# Side-chain swaps in a minibinder against a Rosistilla Hpt domain protein

The target is an Hpt domain protein from Rosistilla.

Target sequence: MSELPKDDKPWIDRLGECTGNHHESMVAVAEGLVMELPDVSQRLRVAIAGGTPKEIERYGHTLKSCLKYVSSGDEVALAEEIERCGRESRVSDAVALYDQLQPTVQAWQDRVQQWLDRQ

Starting binder, the initial reference: DLDLDRELEREEFRLFRRLAARIVLRFADDFPDDDDVFIRISRALFEAALEFVEEAPEEGGDDDPDDEEFEELFDEYEERFEEIVRKVDEDR

All structures and outcomes here are model predictions, and none has been measured experimentally.

## Helix 2, the end of helix 1 and the loop between them

Predicted affinity for the target falls sharply following L4K and E47S. In the reference, Leu4 on helix 1 has no lasting target contact, and Glu47 on helix 2 only grazes target Gly20. The mutant cannot be placed reliably on the target, and these sparse contacts do not explain why.

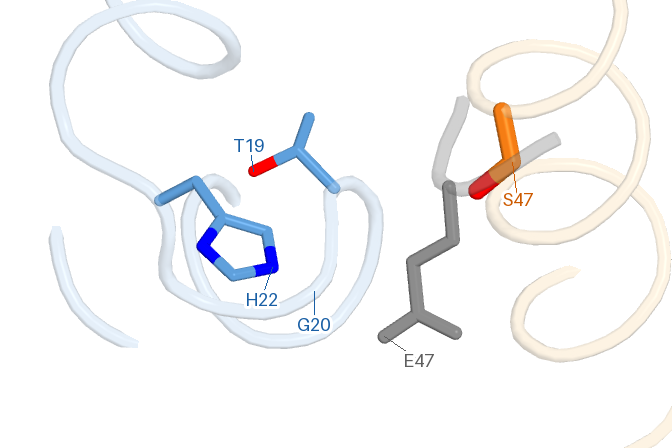
E47S near target Thr19, Gly20 and His22, with the old side chain gray, the new one orange and target residues blue. Dashes in these pictures mark polar contacts in a single prediction; a bond that most other predictions lack is treated as absent in the text.

Under L25N, F38Y and L50N, modelled binding is far worse. Binder Phe38 normally rests against target Cys18, Lys68 and Tyr69, Leu50 against target His22, and Leu25 just reaches target Glu36. No dependable pose emerges. All three swaps add polarity, which may make their surfaces costlier to bury.

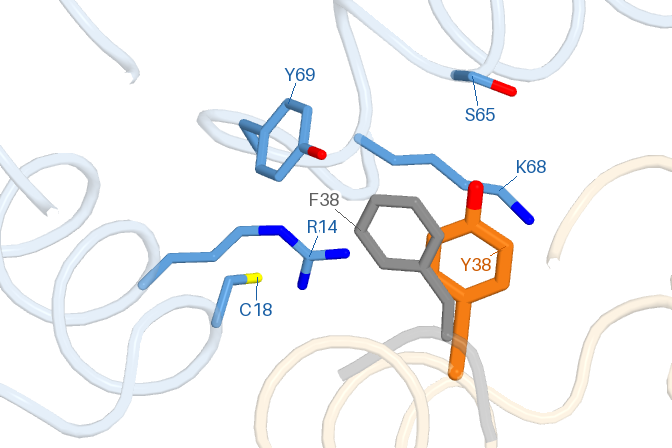
F38Y among target Cys18, Lys68 and Tyr69.

If the binder takes on F27G, F31E and D35W, its engagement is expected to be severely impaired. In the reference, Phe27 brushes target Tyr69, loop residue Phe31 lies against target Ser65 and Lys68, and Asp35 forms a salt bridge with target Arg14. The mutant's placement is uncertain, but removing the rings and the bridging carboxylate could cost both packing and charge pairing.

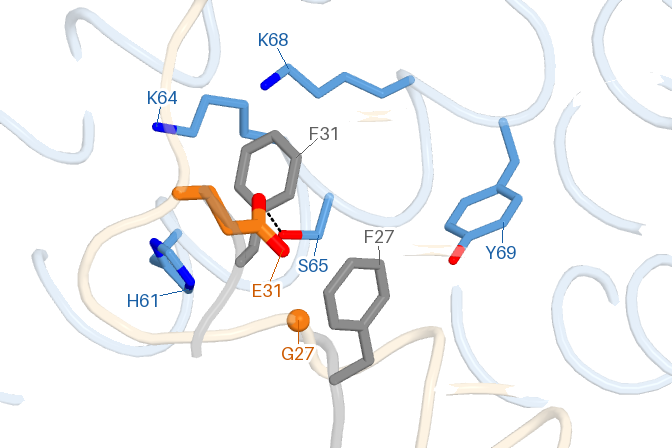
F31E and F27G beside target Ser65, Lys68 and Tyr69.

The prediction is that V24A with D29G leaves binding about unchanged. The pose shifts, so that binder Ala24 packs against target Tyr69, which valine only grazed. Binder Gly29 replaces aspartate's faint contacts with backbone hydrogen bonds to target Lys64 and Ser65, while binder Asp33 loses its salt bridge to that lysine. Gains and losses may cancel, and the reference stays.

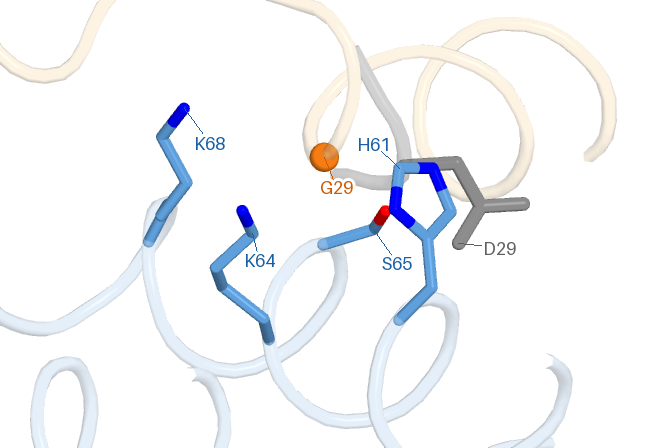
D29G near target Lys64 and Ser65, with the old binder laid onto the new pose.

Computed affinity drops steeply following R17Y, F38L and E47R, and no pose is trustworthy. Binder Arg17 ordinarily lies on target Ala28 and pairs with target Glu31, a salt bridge tyrosine cannot make. That is a plausible cost, though binder Phe38's packing and the charge near target Gly20 change at the same time.

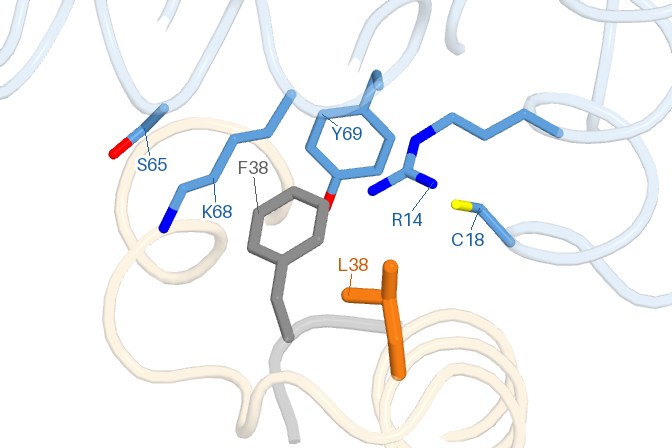
F38L with target Cys18, Lys68 and Tyr69.

Under L4P and F46K, predicted binding is much worse, with no settled pose. Binder Phe46 sits against target Val29 and Tyr69, a largely nonpolar spot that probably suits a charge poorly. Binder Leu4 is outside the interface, but proline there could disturb helix 1.

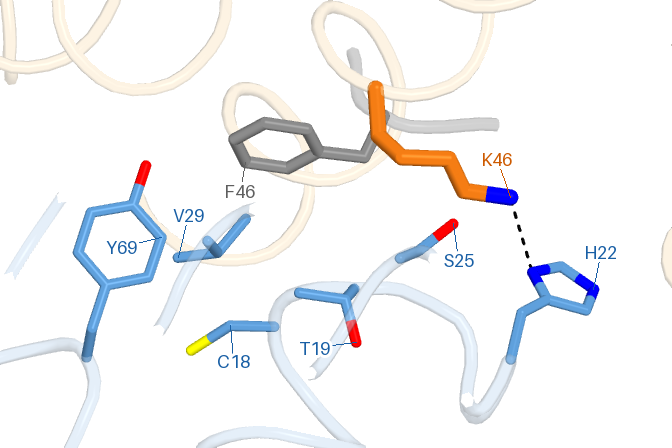
F46K near target Ser25, Val29 and Tyr69.

With L4G, D34S and F38M, the binder's engagement is expected to be impaired. Of these reference residues, Leu4 makes no steady contact, Asp34 skims target Lys68, and only Phe38 packs closely. Flexible methionine may fill its site less well, but the mutant has no reliable pose to confirm this.

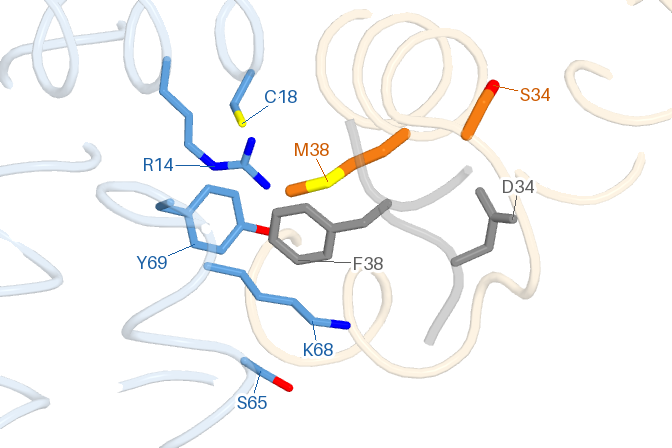
F38M and D34S beside target Cys18, Lys68 and Tyr69.

The model suggests that F31S with S42Y leaves binding roughly unchanged. Binder Ser31 replaces ring packing with a hydrogen bond to target Lys68, while Tyr42 loses serine's hydrogen bond to the target Cys18 backbone and finds no steady partner. The pose is different, so this says little about tolerance in the original arrangement. Neither swap is kept.

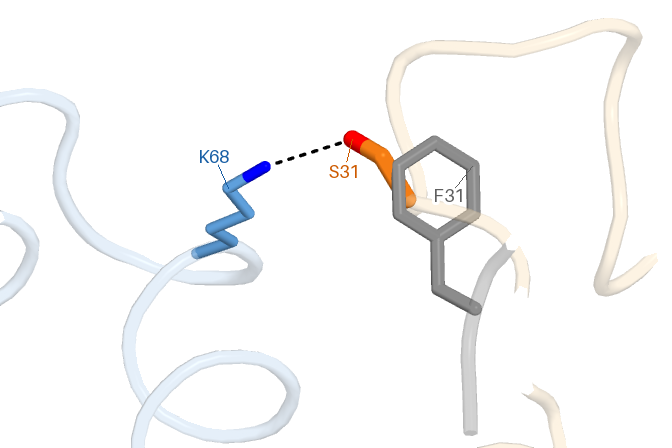
F31S and target Lys68, with the old binder laid onto the new pose.

## The target-facing sides of helices 1 and 2

Predicted affinity increases following L25F and A28I. Where leucine only brushed target Glu36, binder Phe25 spreads over target Gly32, Leu33, Glu36 and Cys66, probably helped by the room glycine leaves for a ring. Binder Ile28 packs against target Ser65 and Cys66, whereas alanine met Thr62 and made backbone hydrogen bonds to His61 and Ser65. Binder Arg17 also gains a salt bridge to target Glu24. The larger hydrophobic pair seems to fill spare space, and this mutant becomes the reference.

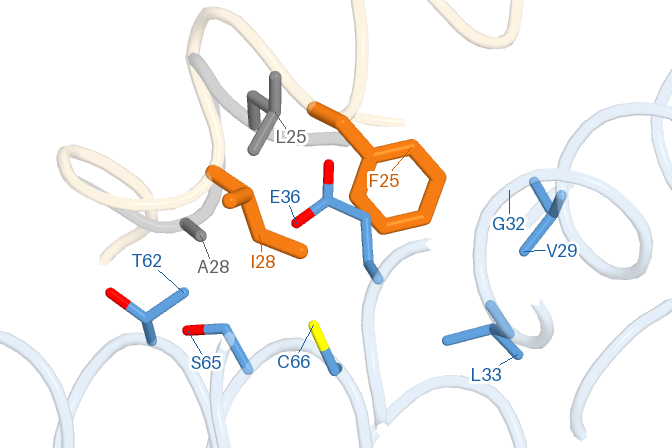
A28I and L25F with target Gly32, Leu33, Glu36, Ser65 and Cys66.

Under F25N and F46H, computed binding is worse. Binder Asn25 gives up the ring's packing and only grazes target Arg58. Binder His46 keeps target Val29, leaves Thr19 and Ser25, and hydrogen-bonds to Tyr69. The pose shifts and helix 1 loses contacts with target Glu24, so the new bond appears too little compensation.

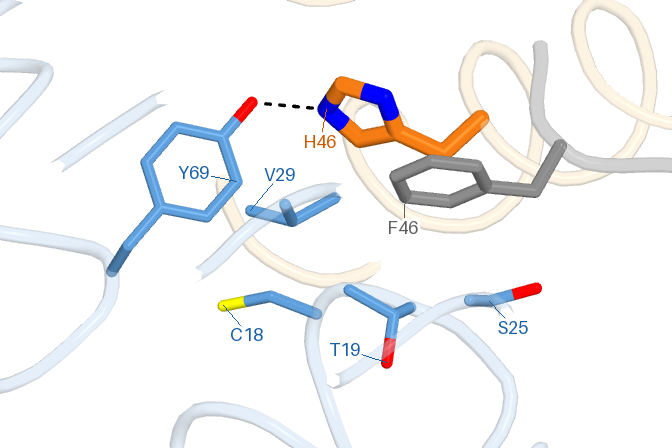
F46H among target Thr19, Ser25, Val29 and Tyr69.

If the binder takes on A20L and S42T, its engagement is predicted to be enhanced. Binder Leu20 packs against target Ser25 and Ala28, where alanine hardly reached the latter. Binder Thr42 retains serine's packing and hydrogen bond with target Tyr69 but drops the bond to the Cys18 backbone. Better filling by leucine is a plausible cause, though it is not isolated. Both swaps enter the reference.

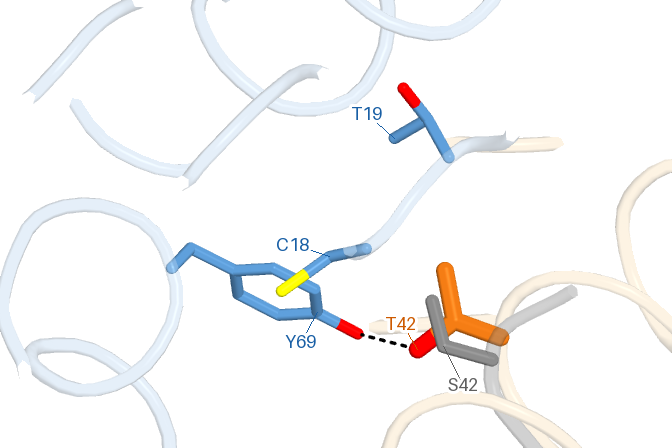
S42T near target Cys18, Thr19 and Tyr69.

The prediction is that R17Q, D33E and F38I greatly weaken binding. In a shifted pose, binder Gln17 exchanges salt bridges to target Glu24 and Glu31 for a hydrogen bond to Ser25. Binder Glu33 loses aspartate's hold on target Lys64 and Lys68, and Ile38 only skims target Ser65 and Tyr69. Losing charge pairs at both ends of the interface probably contributes.

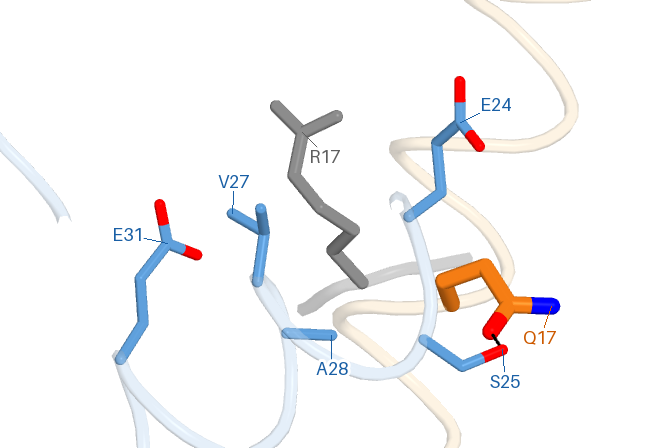
R17Q with target Glu24, Ser25 and Glu31.

Modelled affinity decreases sharply following A21S, F25Y and I28V, leaving no credible pose. In the reference, Ala21 lies lightly on target Ala28 and Gly32, while Phe25 and Ile28 both press on target Cys66. Adding hydroxyls to this snug patch while shortening the isoleucine may spoil its fit.

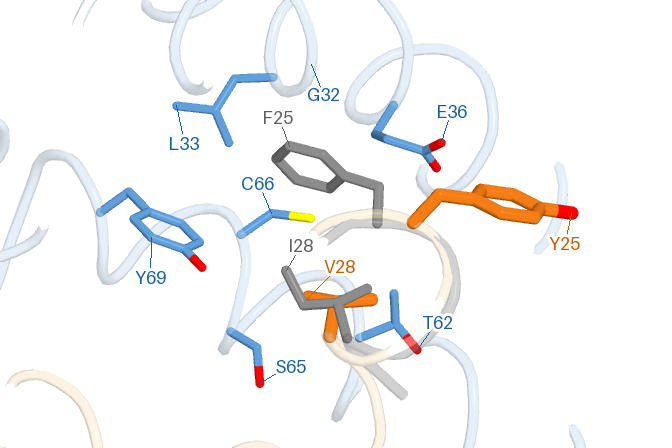
F25Y and I28V beside target Gly32, Leu33, Ser65 and Cys66.

Under F16I, R17Y and A21P, predicted binding is far worse, and the binder's position is unresolved. Reference Phe16 leans on target Glu24, Arg17 bridges target Glu24 and Glu31, and Ala21 makes only light contact. Tyrosine removes the positive charge, and a mid-helix proline could distort the whole binding face.

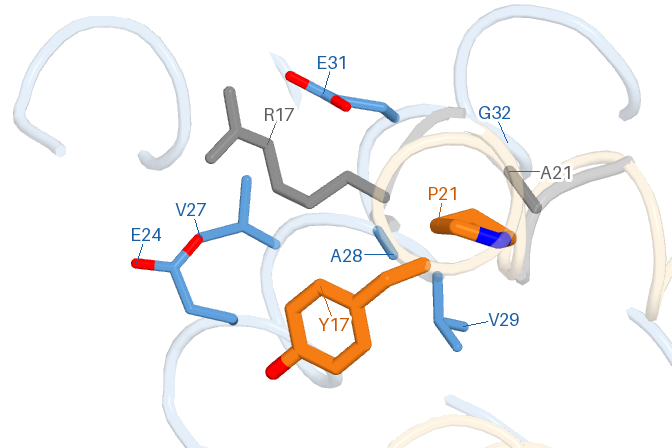
R17Y and A21P near target Glu24, Ala28 and Glu31, with the mutant laid onto the reference pose.

If the binder takes on F38L, R43Q and F46A, its engagement is expected to be enhanced. Binder Leu38 holds target Lys68 and Tyr69 but releases Cys18 and Ser65. Binder Gln43 preserves arginine's hydrogen bond to the target Glu17 backbone and its packing against Thr19 and Gly20. Binder Ala46 leaves target His22 and scarcely meets Ser25. Thinner packing does not explain the gain, though binder Asp33 is no longer close to target Glu80, which may ease repulsion. All three swaps join the reference.

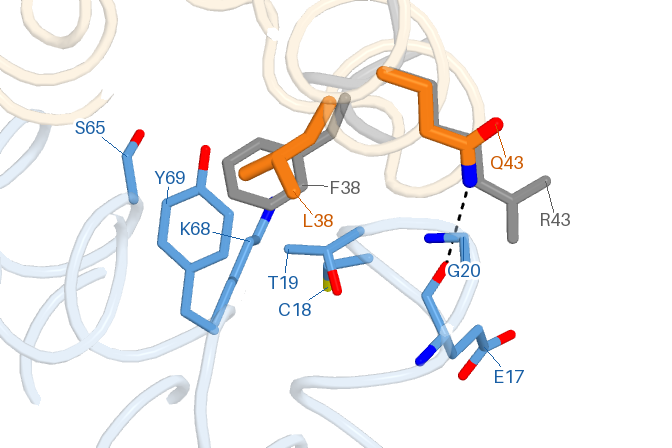
F38L and R43Q with target Glu17, Thr19, Gly20, Lys68 and Tyr69.

## Around the loop and the interface margins

The model suggests that P32A with D89E leaves binding essentially unchanged. Neither binder position, in the loop and helix 3 respectively, contacts the target steadily before or after, which fits the outcome. The reference stands.

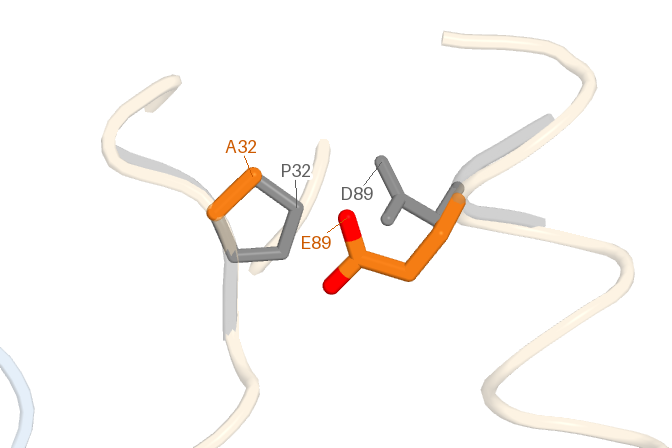
P32A and D89E, with no target residue close enough to draw.

Predicted affinity is roughly maintained following D29G and P32A. Binder Gly29 forfeits aspartate's salt bridge to target Arg58 and hydrogen bonds to His61 and Thr62, while binder Ala32 stays out of contact. Such polar contacts may add little over hydration, or new packing of binder Ile28 against target Tyr69 may compensate. The swaps are not retained.

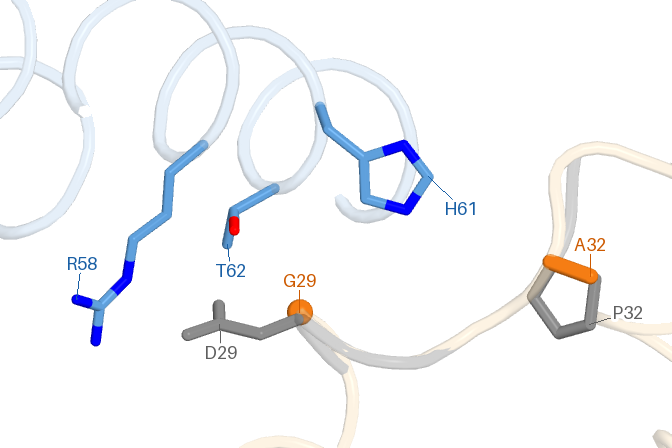
D29G and P32A, shown with target Arg58, His61 and Thr62.

Under V24A and I41A, computed binding is worse. Binder Val24 now packs against target Tyr69, which alanine hardly reaches. Binder position 41 has no steady target contact either way, but isoleucine may support the fold. Since V24A was tolerated earlier alongside D29G in a shifted pose, the loss may depend on context or come from I41A.

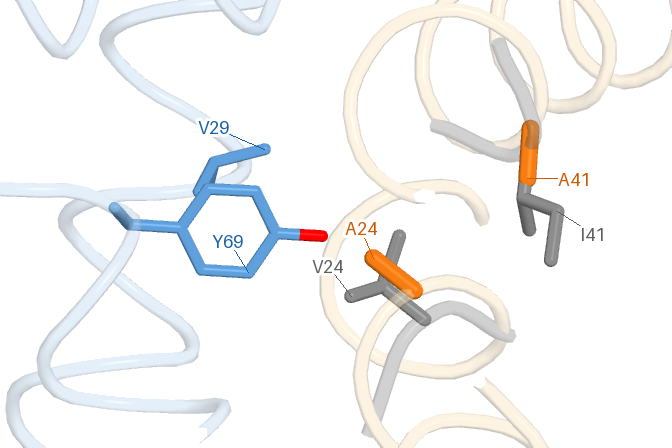
V24A and I41A, shown with target Val29 and Tyr69.

With L8M, D29G and I39A, the binder's engagement is expected to be about preserved. Binder position 8 remains off the target, Gly29 again sheds aspartate's polar contacts, and Ala39 keeps target Cys18 but loses Glu17. A new salt bridge from binder Asp35 to target Lys68 and a hydrogen bond from binder Gln43 to the target Cys18 backbone may offset this. The reference is unchanged.

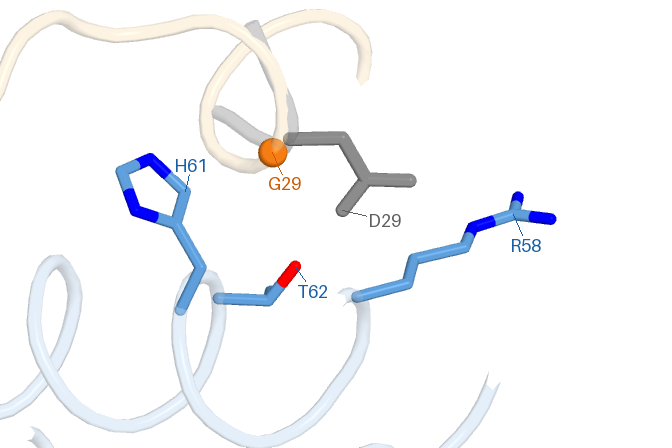
D29G near target Arg58, His61 and Thr62.

## The whole interface

The best design carries A20L, L25F, A28I, F38L, S42T, R43Q and F46A. It is predicted to bind far better than the starting binder, with a confidently modelled interface.

Final sequence: DLDLDRELEREEFRLFRRLLARIVFRFIDDFPDDDDVLIRITQALAEAALEFVEEAPEEGGDDDPDDEEFEELFDEYEERFEEIVRKVDEDR

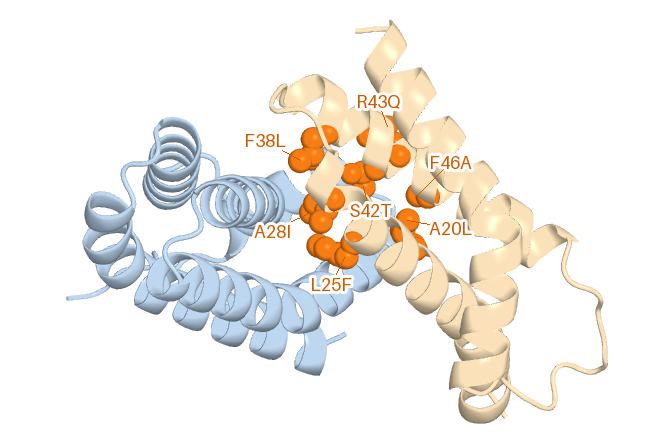
The final complex, with the target pale blue, the binder pale orange and side chains that differ from the start as orange spheres.

The predictions favor a hydrophobic face on binder helix 1: Leu20 against target Ser25 and Ala28, Val24 against Tyr69, Phe25 across Val29, Gly32, Leu33, Glu36 and Cys66, and Ile28 against Ser65 and Cys66. Binder Phe13 and Phe16 extend this face to target Glu24. Complementary charges flank it, with binder Arg17 meeting target Glu24 and Glu31, binder Asp33 meeting target Lys64, and binder Asp35 meeting target Arg14.

On helix 2, moderate side chains appear sufficient: nonpolar Leu38 and hydrogen-bonding Thr42 at target Tyr69, Gln43 at the target Glu17 backbone, and just alanine at position 46. Binder Asp29, Pro32 and Ile39 seem replaceable.

Because every mutant combines swaps, preferences at single positions remain inferences. Within that limit, the predictions disfavor polar groups at binder position 25, loss of the positive charge at 17, lysine or histidine at 46, and proline within helix 1.